# Substitutions in a minibinder against SoxY

The target is the sulfur oxidation protein SoxY from Gammaproteobacteria.

Target sequence: MKFSRRKFFTTIGKGAACLAVLSSLPSVVWAKWNNTAFTATDLATAIEAKYPGLAIEDSDKVSLKAPAIAENGAVVPVSVKSDLDNISSISLFVVKNPSPLISTFNLSEHSVADVSIRIRMGTTSEVIALVEADGKLYRATSTVKVTIGGCGG

Starting binder sequence: VIEIEPPPDADSPYGFLPEGLKLNLEEPPPEIIIRGPRRVARRLRRVLRRRYGDRVRIILIEV

Predicted starting complex, target first:
Amino acid sequence: MKFSRRKFFTTIGKGAACLAVLSSLPSVVWAKWNNTAFTATDLATAIEAKYPGLAIEDSDKVSLKAPAIAENGAVVPVSVKSDLDNISSISLFVVKNPSPLISTFNLSEHSVADVSIRIRMGTTSEVIALVEADGKLYRATSTVKVTIGGCGG
Amino acid sequence: VIEIEPPPDADSPYGFLPEGLKLNLEEPPPEIIIRGPRRVARRLRRVLRRRYGDRVRIILIEV
């Protein structure tokens, strides 16, 4: 009897060819588009993938505006504003969507934390904004009641 | 500089609508980075170019 374990970890190690160039650049934020966070199917997994190990606290310094009742879940207006110091990112989540993470906005020190979007919600759900500042997450939550779910067909 | 990470499927019945995105842009003329999958990133760039025209420089980083 023969063991034959052929592991093709042919993880093609391409894309690292510019390592020397990368090491000589100024500090670059290597915020990759986070496939794990965007494909997570529950809120806790999405948050941990996006913000591993960061503490979360509720804060009224994050202004999340969303309608209490959305008659059409396909077009729900949401805005996030915050005047916290040293904001580095804003992320939006819809808890009951199949993939809760909606988008992330990474901000430089001169950027204004003021974003308005329209989102699609399949059903009534909490909408959560996380604002990252100084290595912590500040949370605002609104419940949006959806009368007619997003027309996706 | 604002970097936008959009959801992976621009045609999904869930997520955000690129056409509804509005940003508060400051002077000097802002720079926007879009980092994401090709289709949604290119759609978002088209929308932002239509809305802001030459007031923004848009850099696309496709994954």

Nothing here is measured: all structures and effects on binding are a model's predictions.

1. The first design makes the substitution Y14F in a binder loop, where Tyr14 rests against the target's Asn97, Pro98 and Gly122. Predicted binding is flat, so the starting sequence remains the working design. Phe14 keeps those contacts and adds the target's Cys151, suggesting that the tyrosine hydroxyl contributes little.

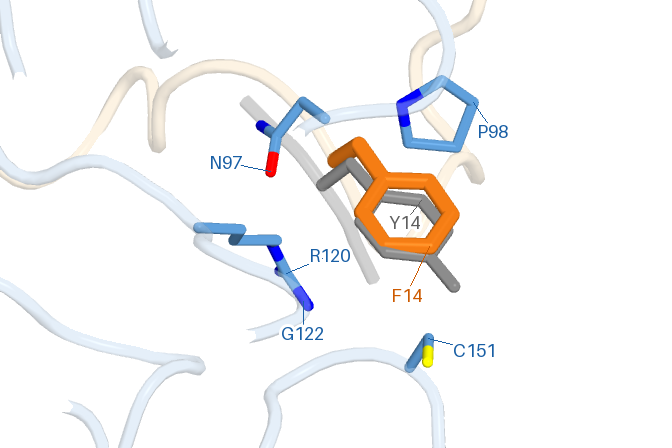
Y14F, with the old side chain in gray, the new one in orange, and target residues Asn97, Pro98, Arg120, Gly122 and Cys151 in blue. These views use one predicted model apiece and draw its polar contacts as dashes; the discussion ignores those that don't recur across predictions.

2. P29N replaces a binder loop proline that has no lasting contact with SoxY. The predicted outcome is a gain of affinity, and P29N joins the working design. Asn29 makes no lasting contact either, so the interface does not explain the gain, though removing proline's backbone constraint may let the loop relax.

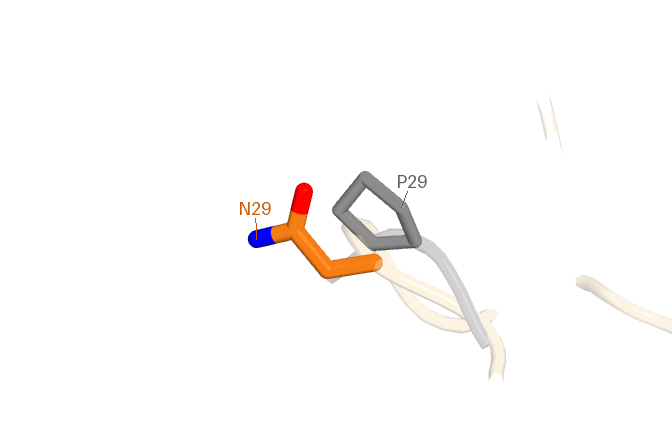
P29N, with no target residue near enough to be drawn.

3. Y14F is now tried alongside Asn29, with the binder's Tyr14 still against the target's Asn97, Pro98 and Gly122. Modelled binding moves neither up nor down, and tyrosine stays. The binder's Phe14 and Pro13 reach the target's Cys151, while its Phe16 loses the target's Ile117. Again the hydroxyl seems dispensable.

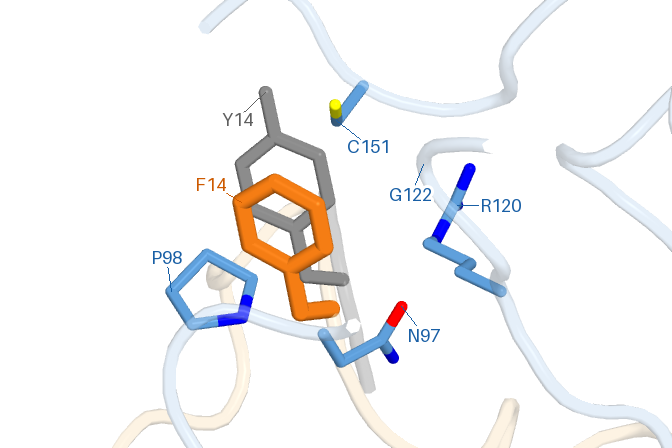
Y14F among target residues Asn97, Pro98, Arg120, Gly122 and Cys151.

4. G36L adds a side chain in the binder's third strand, where Gly36 only grazes the target's Trp33. Predicted binding is sharply down against the working design, which keeps glycine. Leu36 lies against Trp33, but the binder's Val63 loses its own contact with that ring. Leucine may crowd an already occupied spot, and a new hydrogen bond from the binder's Glu5 backbone to the target's Ser103 does not compensate.

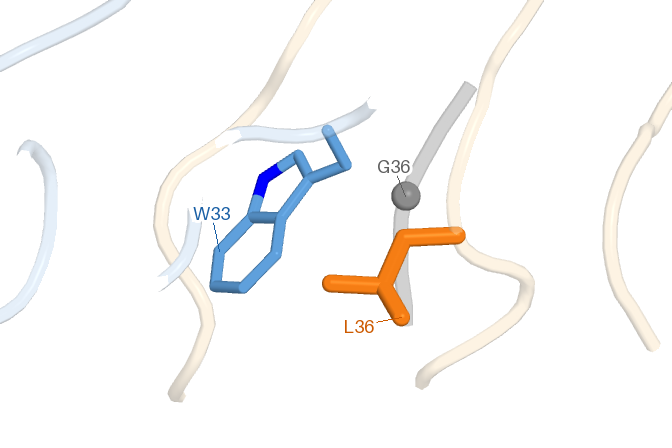
G36L beside the target's Trp33.

5. G20Q changes a binder loop glycine that brushes the target's Ser116, Ile117 and Arg118. The model predicts a loss of affinity, and the substitution is dropped. Gln20 leans on Arg118, while the binder's Phe16 loses Ile117. Perhaps a neutral side chain gains too little here to offset disturbing the loop.

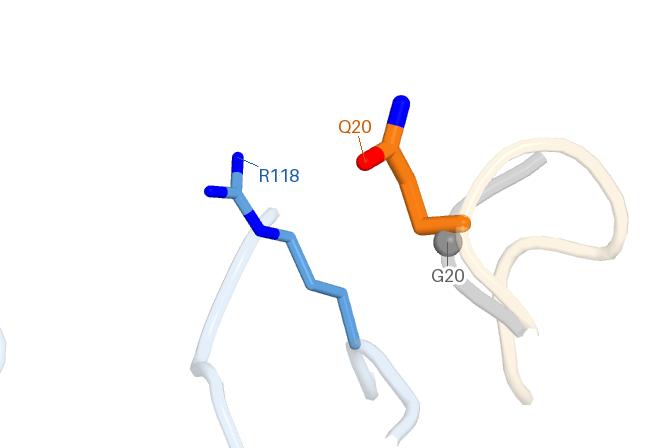
G20Q beside the target's Arg118.

6. This design pairs G20E with E26N, both in binder loops. Gly20 skims the target strand around Arg118, and Glu26 has no stable partner in the working design. Computed binding moves upward, and both substitutions are carried forward. Glu20 lies along the target's Arg118, Asn26 just reaches its Val112, and the binder's Glu27 gains a hydrogen bond to the target's Ser111. Since the similarly sized glutamine did worse, a negative charge near arginine is a plausible reason, but neither substitution is tested alone.

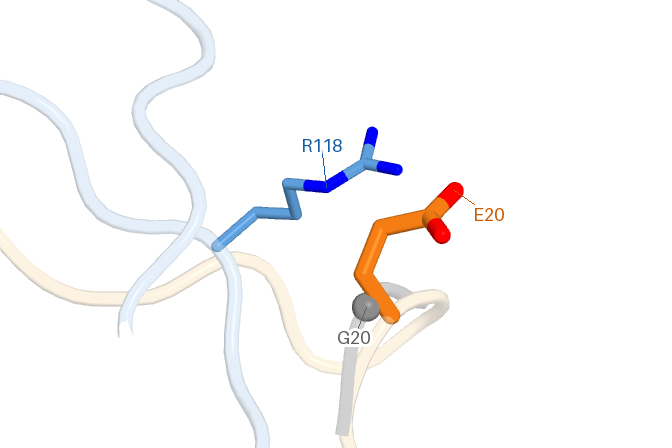
G20E beside the target's Arg118.

7. P37A removes a binder loop proline that sits against the target's Trp33. Predicted binding is down, so proline stays. Ala37 makes no lasting contact, and hydrogen bonds from the binder's Glu3 and Glu27 to the target's Asn106 and Ser111, respectively, disappear. Proline rings fit well against aromatic faces, and this one probably also stiffens its loop.

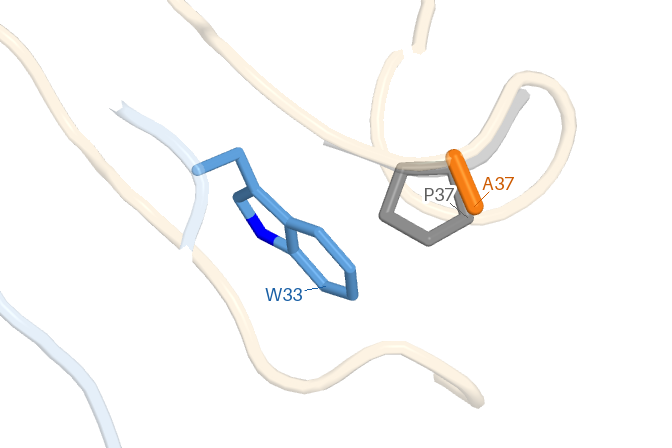
P37A beside the target's Trp33.

8. A10I enlarges a binder loop alanine that has no regular contact with SoxY. The prediction is a gain of affinity, and Ile10 enters the working design. It only grazes the target's Arg120, but elsewhere the binder's Glu20 forms a salt bridge with the target's Arg118, Phe16 meets the target's Ile119, and the Glu5 backbone bonds to the target's Ser103, although Glu5 leaves Trp33. The benefit may be indirect, with the branched side chain shifting how the loop settles.

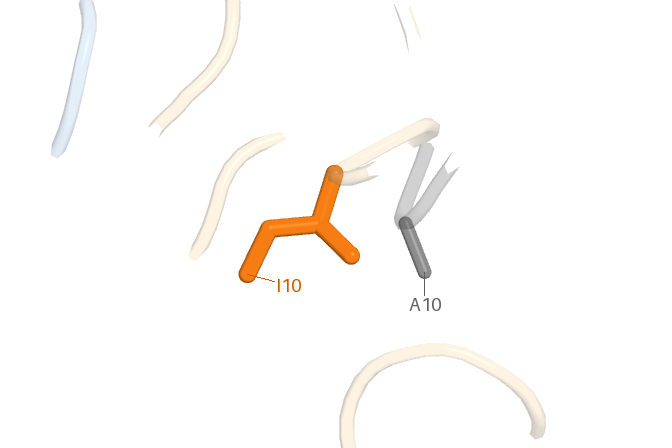
A10I, with no target residue close enough to show.

9. P8K and Y14L together alter the same binder loop. Pro8 nestles against the target's Trp33 and Phe38, and Tyr14 against its Asn97, Pro98 and Gly122. Modelled binding moves downward, and neither is kept. Lys8 holds Trp33 but loses Phe38, while Leu14 trades Gly122 for the target's Arg120 and Met121. Losing either ring could be responsible.

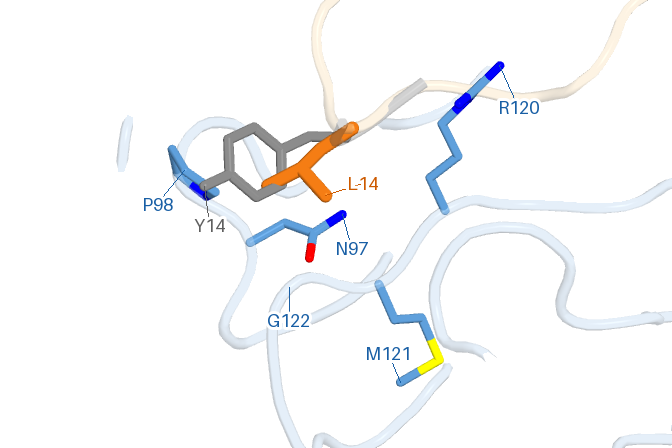
Y14L among target residues Asn97, Pro98, Arg120, Met121 and Gly122.

10. P8I changes only the binder proline that touches the target's Trp33 and Phe38. Predicted binding is down against the working design, which retains Pro8. Ile8 contacts Trp33 and the target's Thr39 but misses Phe38. Hydrophobicity alone appears insufficient, and proline's shape or rigidity likely matters.

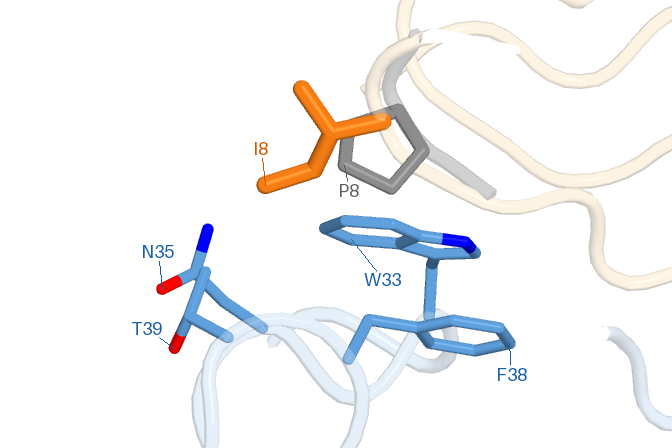
P8I with target residues Trp33, Asn35, Phe38 and Thr39.

11. P7M replaces the neighboring binder proline, which rests on the target's Phe38. The predicted outcome is essentially no change in affinity, and Pro7 stays. Met7 keeps Phe38, touches the target's Ile102 and makes a backbone hydrogen bond with it. Meanwhile the binder's Tyr14 and Phe16 lose the target's Gly122 and Ser103, respectively, so gains and losses may cancel.

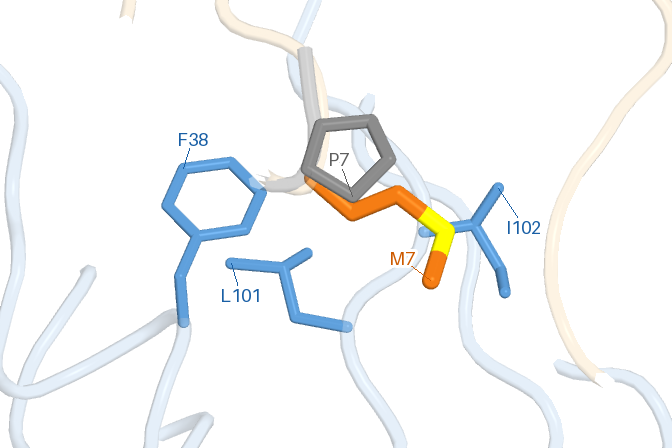
P7M with target residues Phe38, Leu101 and Ile102.

12. L17Y alters a binder loop leucine that lies across the target's Val75, Arg118 and Arg120 and pairs its backbone with Arg118. According to the model, binding moves downward, and leucine is retained. Tyr17 preserves these contacts and adds hydrogen bonds to Arg120 and the backbone of the target's Ala74. The contacts do not explain the loss, though fitting a larger ring or stripping water from its hydroxyl could be costly.

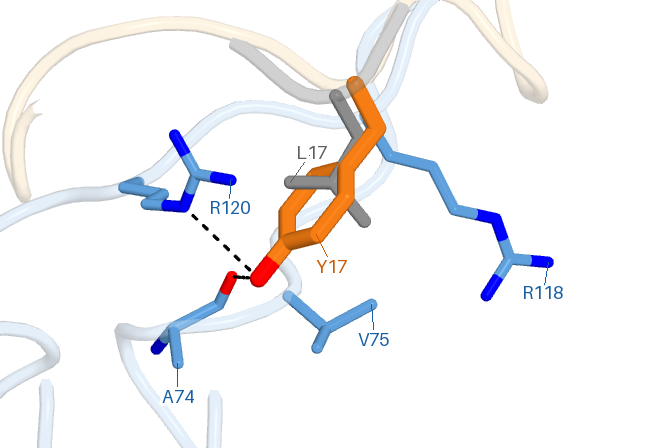
L17Y with target residues Ala74, Val75, Arg118 and Arg120.

13. I2S and V63Y change both ends of the binder. Ile2, in the first strand, touches the target's Leu107, and the terminal Val63 touches its Trp33. Predicted binding is far down, and both are discarded. Ser2 exchanges the Leu107 contact for hydrogen bonds with the target's Asn106, Ser108 and Ser111, while the binder's Val1 loses its bonds to Ser108. Tyr63 contacts the target's Lys32 and Trp33 and bonds to the backbone of its Ala31 and Trp33. Lost hydrophobic contact at position 2 is a plausible cause, but added bulk at 63 cannot be excluded.

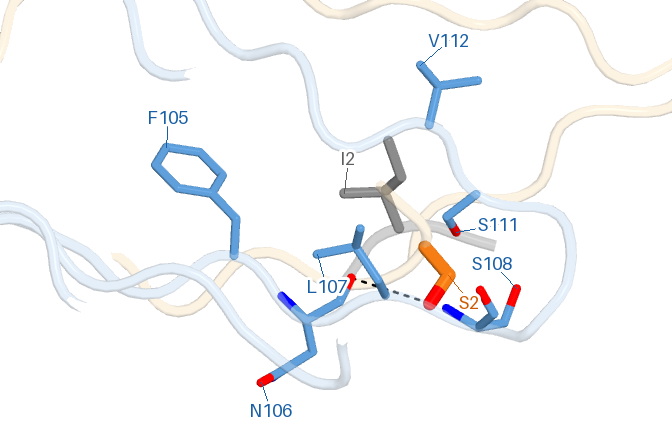
I2S with target residues Phe105, Asn106, Leu107, Ser108, Ser111 and Val112.

14. P8V puts valine where the binder's Pro8 meets the target's Trp33 and Phe38. A loss of affinity is predicted, leaving the working design unchanged. Val8 touches only Trp33, and the binder's Pro7 also comes away from Phe38. Lysine, isoleucine and valine all lose Phe38, suggesting that proline holds this loop against the aromatic ring.

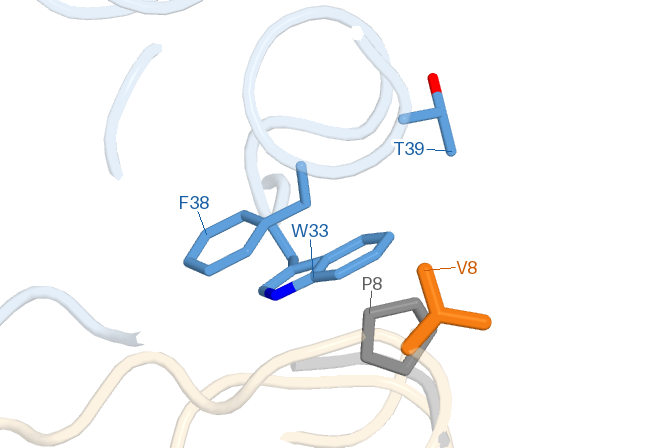
P8V with target residues Trp33, Phe38 and Thr39.

15. R35Q removes a charge from the binder's third strand, where Arg35 lies along the target's Lys32 and Trp33 and hydrogen-bonds to its Ala31 backbone. Computed binding moves neither up nor down, and arginine stays. Gln35 keeps Lys32 and Trp33 and bonds to the Trp33 backbone instead, while the binder's Glu5 regains Trp33. The positive charge seems unnecessary.

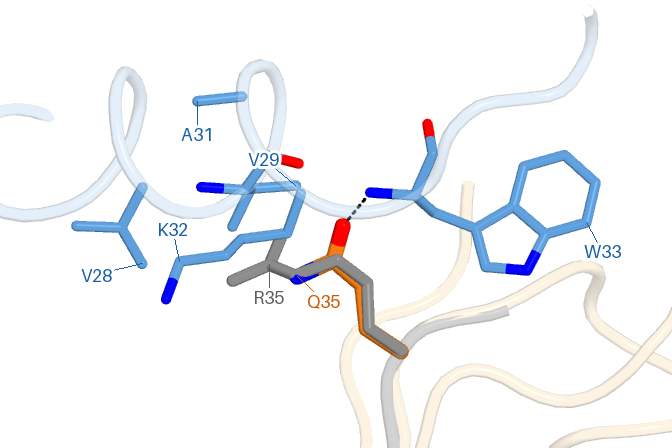
R35Q with target residues Val28, Val29, Ala31, Lys32 and Trp33.

16. This design combines the binder loop substitutions P6W and L17D. The Pro6 backbone hydrogen-bonds to the target's Trp33, and Leu17 covers the target's Val75, Arg118 and Arg120. Predicted binding is steeply down, and neither is adopted. Trp6 loses the hydrogen bond and only skims Trp33 and the target's Phe38, while Asp17 keeps just its backbone bond to Arg118. The binder's Pro37 also leaves Trp33. Aspartate may be too short and polar to replace leucine, even beside arginines, but the two effects cannot be separated.

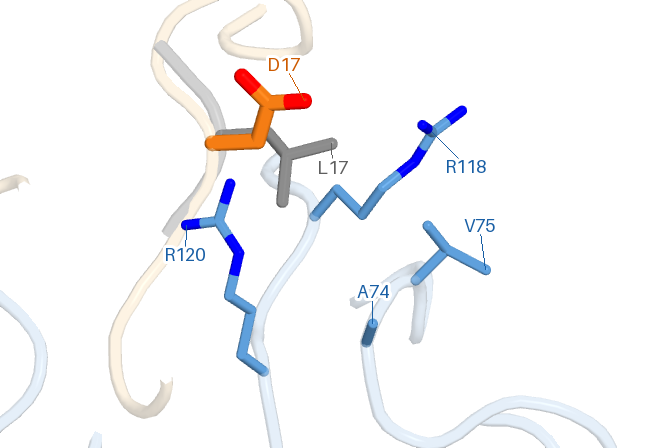
L17D with target residues Ala74, Val75, Arg118 and Arg120.

17. E27S shortens a binder loop glutamate that touches the target's His110 and hydrogen-bonds to its Ser111. The predicted outcome is a loss of affinity, so Glu27 stays. Ser27 has no stable contact with SoxY, probably because it cannot span the gap.

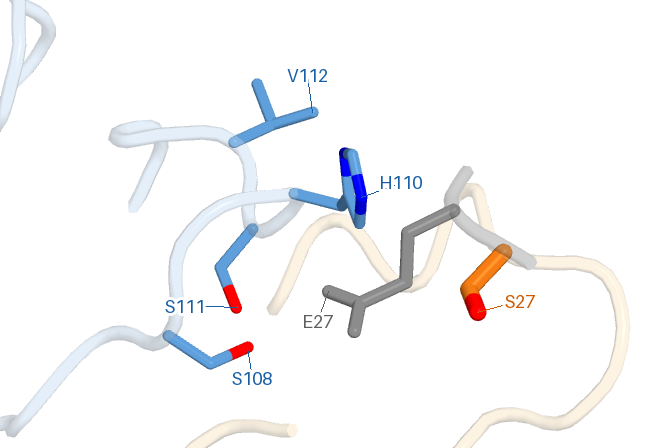
E27S with target residues Ser108, His110, Ser111 and Val112.

The best design overall is design 8, which carries A10I, G20E, E26N and P29N. It is predicted to bind far better than the starting binder, and its interface is modelled with confidence.

Final binder sequence: VIEIEPPPDIDSPYGFLPEELKLNLNEPNPEIIIRGPRRVARRLRRVLRRRYGDRVRIILIEV

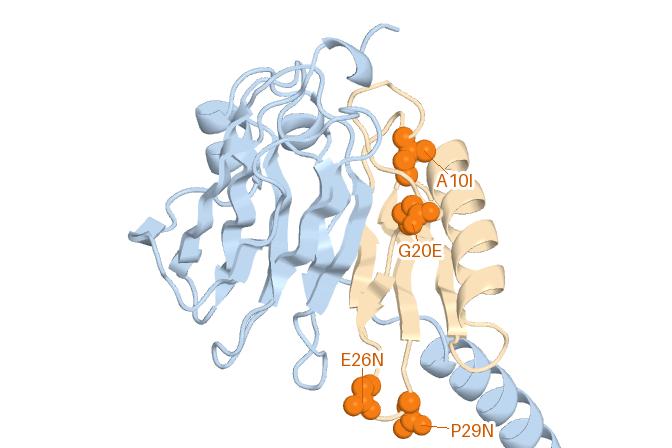
The final complex, with SoxY in pale blue, the binder in pale orange, and side chains that differ from the start as orange spheres.

The predictions favor a binder that pairs its backbone with two SoxY strands: binder Glu3 and Glu5 with target Asn106 and Thr104, and binder Leu17, Lys22 and Asn24 with target Arg118, Ser116 and Asp114. Hydrophobic binder side chains at Ile2, Ile4, Phe16, Leu21 and Leu23 cover these strands, although none is tested alone. Leucine is preferred at 17, and either tyrosine or phenylalanine serves at 14.

Around the target's Trp33 and Phe38, the model favors proline at binder positions 8 and 37 and glycine at 36, while tolerating methionine at 7 and glutamine at 35. It favors glutamate at 27, reaching the target's Ser111, and glutamate at 20, facing the target's Arg118, at least when paired with Asn26. The binder's Ile10 and Asn29 appear to help with little or no direct contact.

The predictions argue against bulk at 36, glutamine at 20, a short side chain at 27, and replacing Pro8 or Pro37. They also caution against judging a substitution by the hydrogen bonds it adds, since the shape of the fit appears to matter more on this surface.